Mutating a minibinder against an LprI-like domain

An isoleucine on a loop between helices marks this site, beside a helical surface of tyrosines and methionines. The target is the lysozyme inhibitor LprI-like N-terminal domain-containing protein from Dyella halodurans, and the binder is a 65-residue minibinder.

Target sequence: MQATAAPPTHDYANQYDNCLTNAGGINNGTVEACSSSVDAEVKREMNATYGRLHARLKAQSPGDADKLEDTQMAWLAYRNGQCSLATTYVGSPMHGYCPMMLNIQRLEDLREMAGQ

Starting binder: MKKNKKFSKKEALEILEKIREEYPQIDPDYVDFVINKVKSRPRISREIQWLVNHLLRVAEKLKEQ

Predicted starting complex, target first:
Amino acid sequence: MQATAAPPTHDYANQYDNCLTNAGGINNGTVEACSSSVDAEVKREMNATYGRLHARLKAQSPGDADKLEDTQMAWLAYRNGQCSLATTYVGSPMHGYCPMMLNIQRLEDLREMAGQ
Amino acid sequence: MKKNKKFSKKEALEILEKIREEYPQIDPDYVDFVINKVKSRPRISREIQWLVNHLLRVAEKLKEQ
């Protein structure tokens, strides 16, 4: 059973949901505040996970480390551009919500590559 | 772990109308914003699916009290 050996993982989507339910109301302002707060935490963990995986691959398989670096650079450009467009063309809640969701997704992908 | 379901337009509107009726803690202007986005396009984009899903999750948590 793989789940029994995995390190504890924080559920950032649940943290966001709890932030909203604990707020005085659920609206554009509370969505921005909660998503921005959780996004800051997710982004830090995503960057840390990337750094550990990159260092391990650099030691074991330098070509794969190069590919990871290229994909992370491309993904960051995608995230920033997509969320900027979504803020404009979907709506202002995307300013915080879009990067939070994409960072959560990327963190999960990086953890899977790392075997976490 | 987060669940992100893909709803049809009909399903999303049914969910959002129910939320609008039953959960006053969720600002009806915010729910109407999402309703309008669902209605405005032939398909629900990923980003609009995210908005529908997060409102559903929050409503489920509020129901649990």

All structures and binding effects here are computed, and however reasonable they look, none has been measured. Each design mutates the baseline, the best binder up to that point. Both chains have an Ile26, the target's being the loop isoleucine.

Design 1. L62G removes a helix 3 side chain that rests on target Thr21. If it is made, predicted binding is much poorer. No reliable complex emerges, perhaps because glycine gives up the contact and also favors helix fraying.

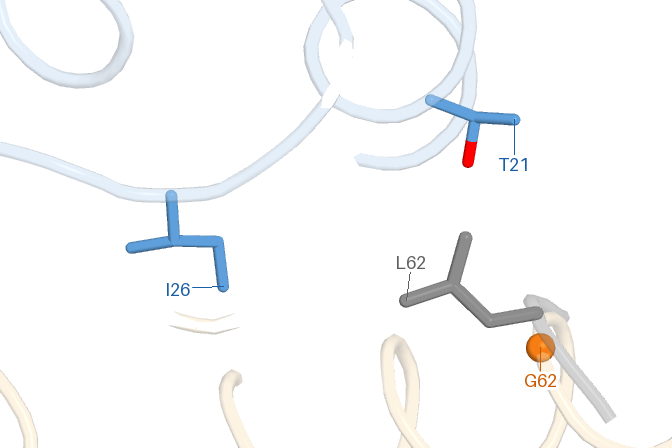
L62G beside target Thr21 and Ile26, with the old side chain in gray, the new residue in orange and the target's residues in blue. Here and below, any dashes link polar atoms that lie close in one sampled model; only those that persist from model to model count as bonds in the text.

Design 2. K37Y replaces a helix 2 lysine that lies against target Val90 and hydrogen-bonds to its backbone. Against the baseline, it is predicted to lose heavily. The binder finds no dependable position. A stiff ring probably cannot reach the backbone carbonyl as a flexible amine does.

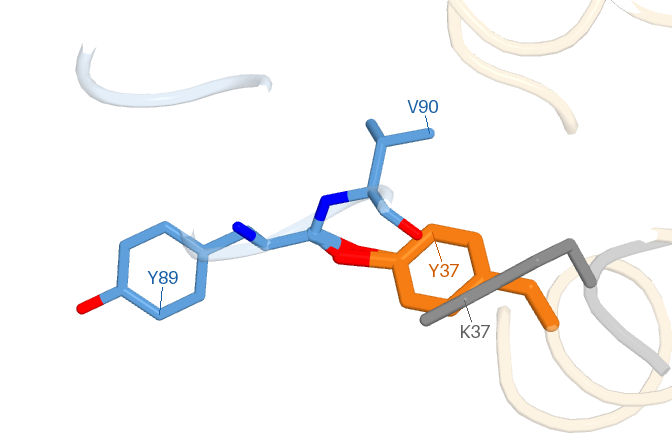
K37Y with target Tyr89 and Val90.

Design 3. W50F shrinks the helix 3 ring that covers target Tyr97, Cys98, Met101 and Leu102. Applied to this binder, it is predicted to be very detrimental. The docking becomes uncertain, suggesting that this hydrophobic patch needs the breadth of an indole.

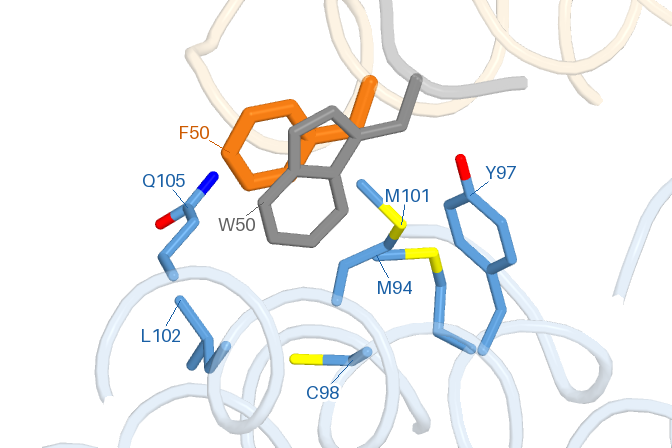
W50F with target Met94, Tyr97, Cys98, Met101 and Leu102.

Design 4. E47D+L62K changes two helix 3 residues: Glu47 hydrogen-bonds to target Gln82 and touches Val90 and Met94, while Leu62 meets target Thr21. With both made, expected binding is far poorer, and no clear pose forms. Losing Leu62 could suffice, as in design 1, but the effects are not separated.

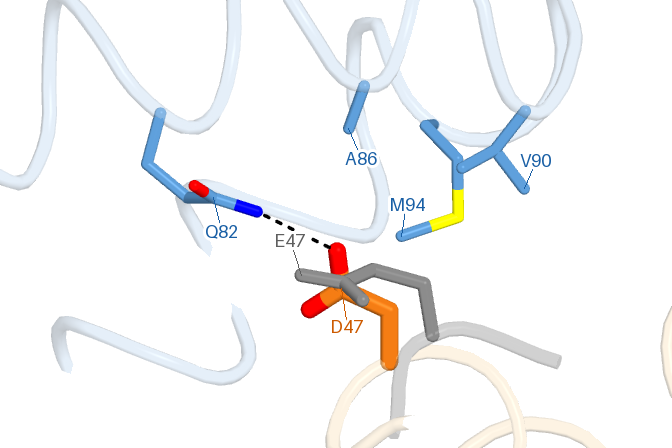
E47D with target Gln82, Val90 and Met94.

Design 5. D27T alters a loop residue that pairs backbone to backbone with target Ile26 and leans on Asn27. It loses to the baseline in predicted binding. Threonine keeps the pairing and adds a hydrogen bond to the same backbone, but lets go of target Asn27, which may cost more than the new bond returns.

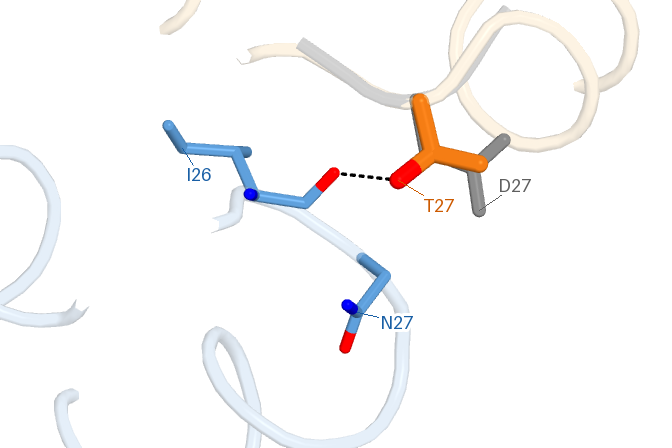
D27T with target Ile26 and Asn27.

Design 6. Q25F+E47Y+W50I changes loop residue Gln25, backbone-paired with target Ile26, along with Glu47 by target Gln82 and Trp50 on the patch around target Met101. The set is predicted to be strongly detrimental and yields no trustworthy complex. Removing the indole is a plausible cause, though any of the three could contribute.

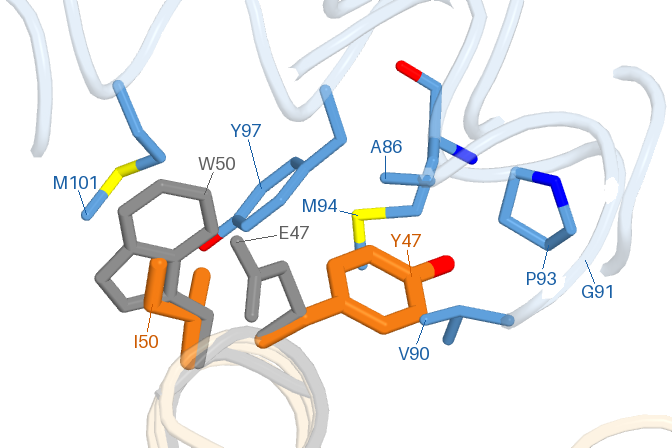
E47Y and W50I laid onto the baseline's pose, with target Val90, Met94, Tyr97 and Met101.

Design 7. K2V+Y30F replaces Lys2, which touches target Met101 from the N-terminal loop, and helix 2 Tyr30, which contacts target Asn27, Asn28, Val31 and Pro93. If both are made, modelled binding is much poorer. Val2 has no stable partner, and Phe30 trades target Asn28 for Ile26. Binder Gln25 and Asp27 lose their backbone bonds to target Ile26, a possible cause that cannot be assigned to either mutation.

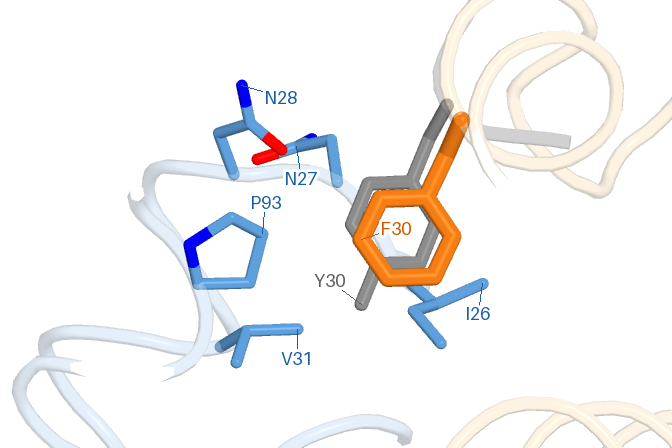
Y30F with target Ile26, Asn27, Asn28, Val31 and Pro93.

Design 8. H54L swaps a helix 3 histidine lying against target Tyr16 and Tyr97. Against the baseline, it wins on predicted binding. Leucine keeps both contacts, and binder Tyr30, Ile48 and Leu51 gain packing on target Ile26, Val90 and Tyr97, respectively. Binder Arg57 loses its bond to Tyr97, and Val58 its contact with target Leu20. A nonpolar side chain probably costs less to bury here than an imidazole. H54L enters the baseline.

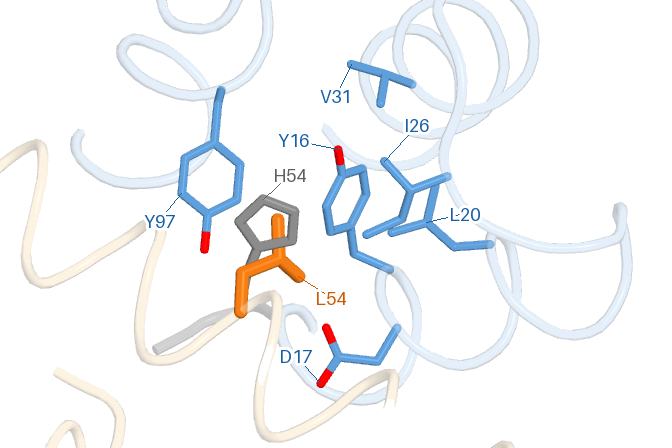
H54L with target Tyr16, Leu20, Ile26 and Tyr97.

Design 9. R57Q neutralizes the helix 3 arginine that forms a salt bridge with target Asp17. It is predicted to be highly detrimental to binding. Glutamine only grazes Asp17, so the missing charge and shorter reach are the likely reasons.

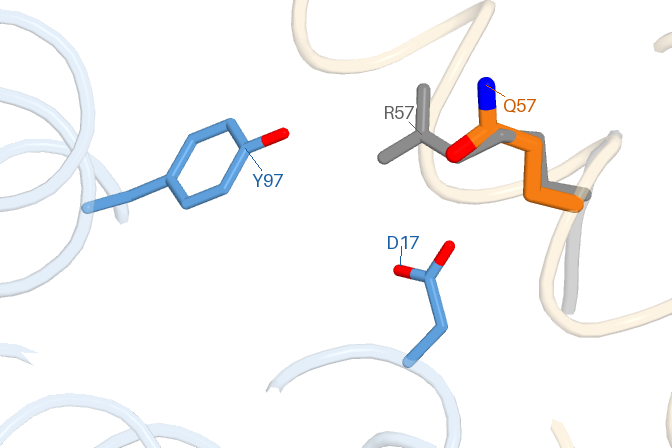
R57Q with target Asp17 and Tyr97.

Design 10. I26L+Y30M+E47S changes binder Ile26, which sits on target Ile26; Tyr30, on target Ile26, Val31 and Pro93; and Glu47, by target Gln82 and Met94. With these made, predicted binding is far poorer. No settled pose remains to show which is responsible.

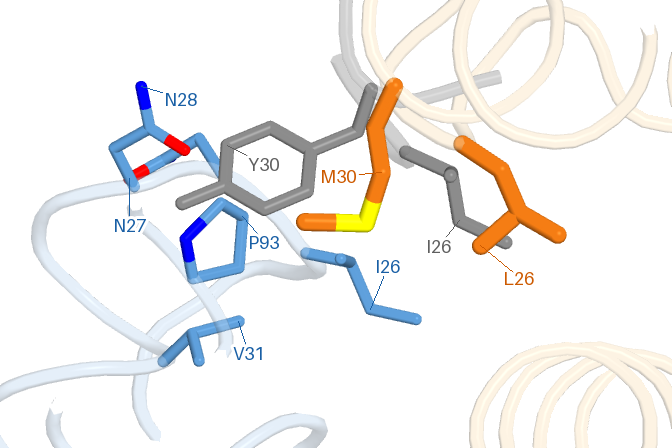
Y30M and I26L with target Ile26, Val31 and Pro93.

Design 11. D27S+K37E+Q65M replaces Asp27 at the target's Ile26 loop, Lys37 at target Val90, and terminal Gln65, which just brushes target Thr21. It loses by a wide predicted margin, without a credible complex. Glutamate cannot donate lysine's hydrogen bond to a carbonyl, which may be part of the reason.

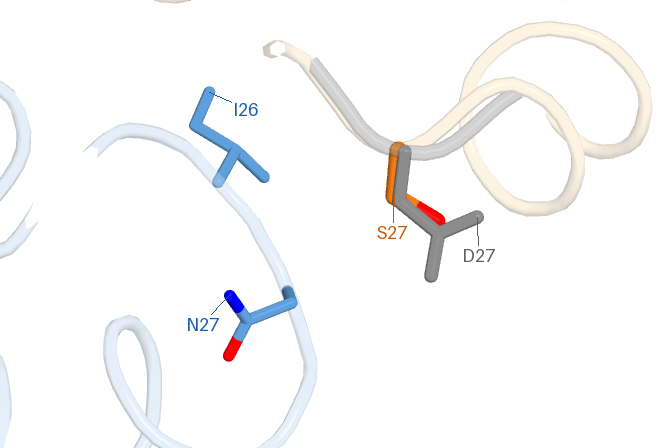
D27S laid onto the baseline's pose, with target Ile26 and Asn27.

Design 12. I26M+Y30V+L55M alters three binder residues around target Ile26: Ile26 and Tyr30 press on it, and helix 3 Leu55 scarcely reaches it. The combination is predicted to be very harmful to binding. Both methionines pack there, but Val30 leaves target Val31 and Pro93, and binder Phe33 also loses Pro93. The missing ring may outweigh the added packing.

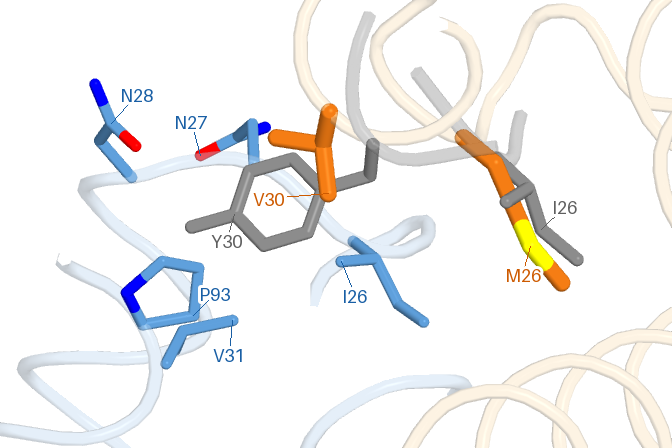
Y30V and I26M with target Ile26, Val31 and Pro93.

Design 13. L54W+L62V enlarges the residue against target Tyr16 and Tyr97 and shortens the one on target Thr21. If both are made, expected binding is much poorer, with no convincing pose. Tryptophan may crowd the tyrosines, or the β-branched valine may suit the helix badly.

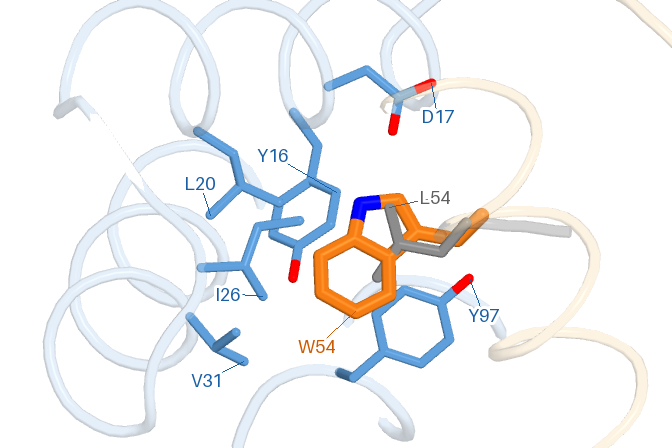
L54W with target Tyr16, Leu20 and Tyr97.

Design 14. Y30F+L55I removes the hydroxyl from the ring on target Ile26, Val31 and Pro93, and reshapes the leucine at the edge of target Ile26. The pair beats the baseline in predicted binding. Their own contacts are unchanged, but binder Leu54 now also reaches target Leu20 and Ile26, suggesting a snugger hydrophobic cluster. Neither earns the credit alone, and Y30F's presence in design 7 shows that context matters. Both join the baseline.

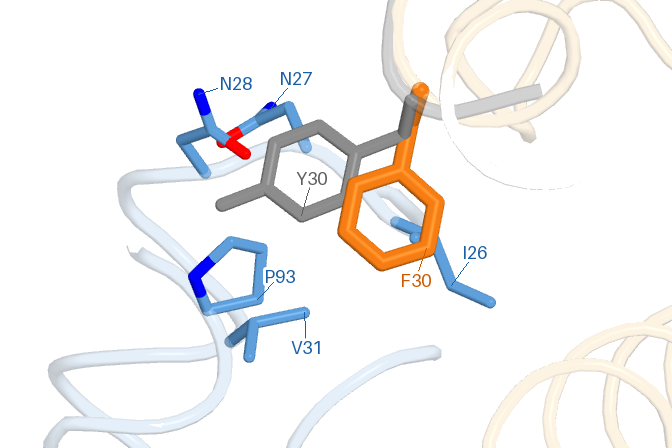
Y30F with target Ile26, Val31 and Pro93.

Design 15. Q25E+E47D+I55N changes Gln25, backbone-paired with target Ile26; Glu47, on target Gln82, Val90 and Met94; and Ile55, marginally near target Ile26. The set is predicted to be about neutral. Glu25 keeps the pairing, Asp47 retains only Met94, and Asn55 stays peripheral. The Gln82 bond thus looks dispensable here, which casts more suspicion on L62K in design 4. The baseline stays.

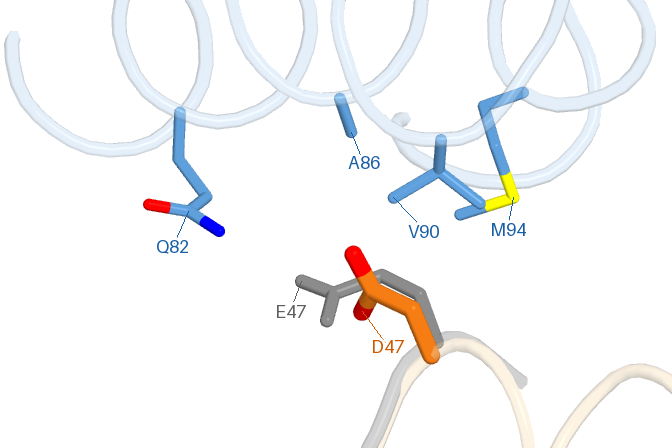
E47D with target Gln82, Val90 and Met94.

Design 16. K2R+I26A+K37Y replaces Lys2, now without a steady partner; binder Ile26, on target Ile26; and Lys37, bonded to the backbone of target Tyr89 and Val90. With these made, modelled binding is far poorer. Arg2 merely skims target Asp11, and Ala26 hardly reaches target Ile26. Tyr37 packs on Val90 without either hydrogen bond. The lost bonds and thinner loop packing may both count.

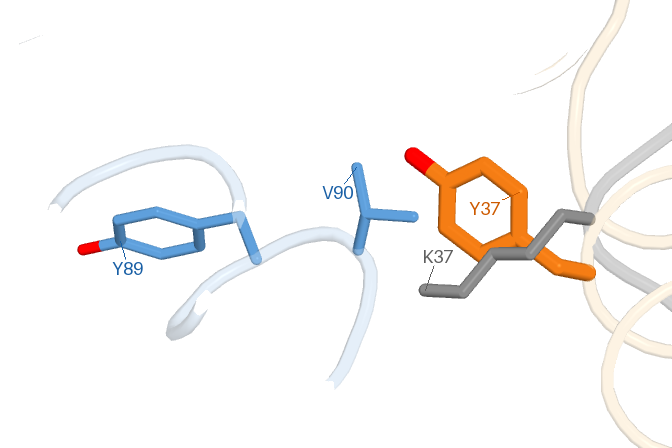
K37Y with target Tyr89 and Val90.

Design 17. Q25I+L54I+I55F mutates Gln25 and Ile55, both by target Ile26, and Leu54, nestled among target Tyr16, Leu20, Ile26 and Tyr97. Against the baseline, it is predicted to lose badly. No reliable pose forms. Branching at 54 or bulk at 55 could disturb the cluster, but neither is tested alone.

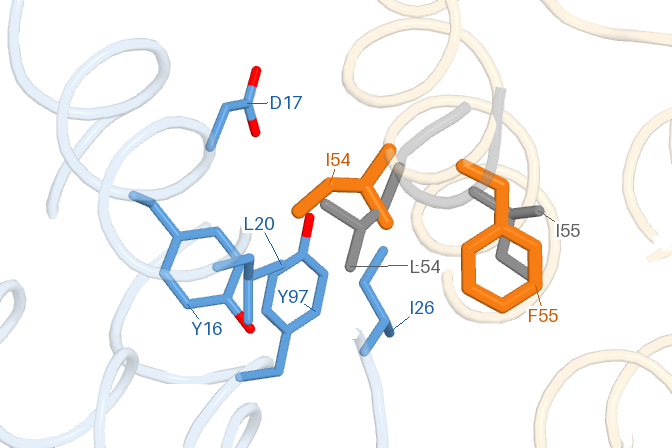
L54I and I55F with target Tyr16, Leu20, Ile26 and Tyr97.

Design 18. M1S+K2V+K5I changes three N-terminal loop residues, none in steady contact with the target. Applied to this binder, it is predicted to be beneficial. The Ser1 backbone hydrogen-bonds to target Glu108, and Val2 settles on target Ala13, Met101 and Ile104, while Ile5 makes no lasting contact. Binder Arg41 gains a bond to the target's Tyr89 backbone. The anchored tail probably helps, though valine found no such seat in design 7. All three are carried forward.

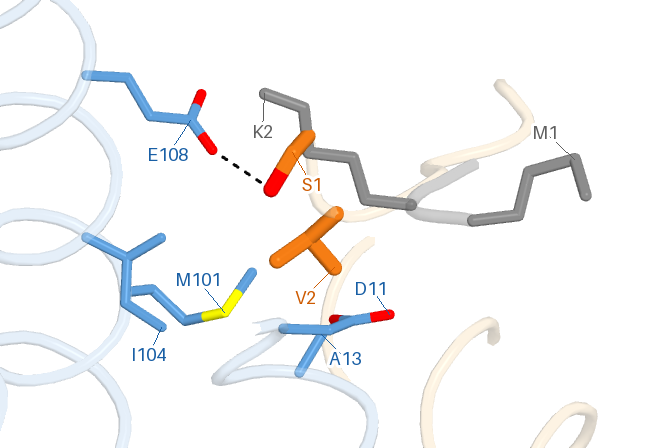
K2V and M1S with target Ala13, Met101, Ile104 and Glu108.

Design 19. F30A+F33Y changes two helix 2 rings: Phe30, on target Ile26, Val31 and Pro93, and Phe33, on target Val90, Gly91 and Pro93. If both are made, predicted binding is much poorer. Tyr33 hydrogen-bonds to the Val90 and Gly91 backbone, but Ala30 only brushes target Ile26. As in design 12, the new contacts apparently fail to offset losing the ring.

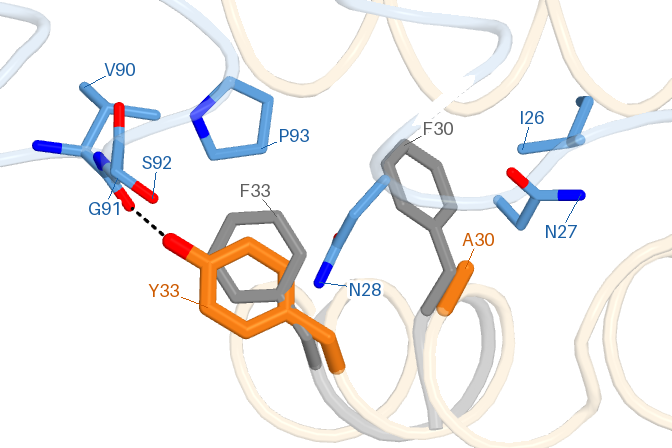
F33Y and F30A with target Ile26, Val90, Gly91 and Pro93.

The best overall is design 18, carrying M1S+K2V+K5I+Y30F+H54L+L55I. It has a confidently modelled interface and is predicted to bind far better than the start.

Final binder: SVKNIKFSKKEALEILEKIREEYPQIDPDFVDFVINKVKSRPRISREIQWLVNLILRVAEKLKEQ

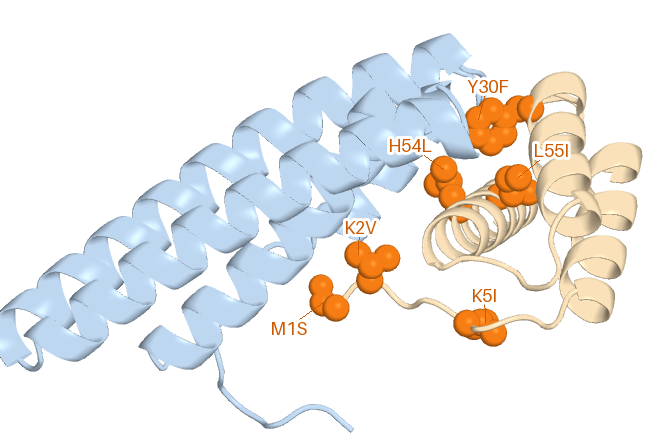
The final complex, with the target pale blue, the binder pale orange and the side chains that differ from the start as orange spheres.

For this target, the predictions favor a hydrophobic center on the binder: tryptophan at 50 over target Tyr97 and Met101, leucine at 54 between target Tyr16 and Tyr97, and an aromatic ring at 30 against target Val31 and Pro93. Around it, they favor Arg57 paired with target Asp17, Lys37 bonded to the target backbone near Val90, and Leu62 on target Thr21. Binder residues 25 to 27 should keep their backbone pairing with target Ile26, with isoleucine at 26 and aspartate at 27. A small hydrophobic residue at 2 may extend the interface to target Ile104, while 25, 47 and 55 tolerate some polar replacements. The predictions argue against shrinking the rings at 30 and 50, removing the positive side chains at 37 and 57, or trading packing for an extra hydrogen bond.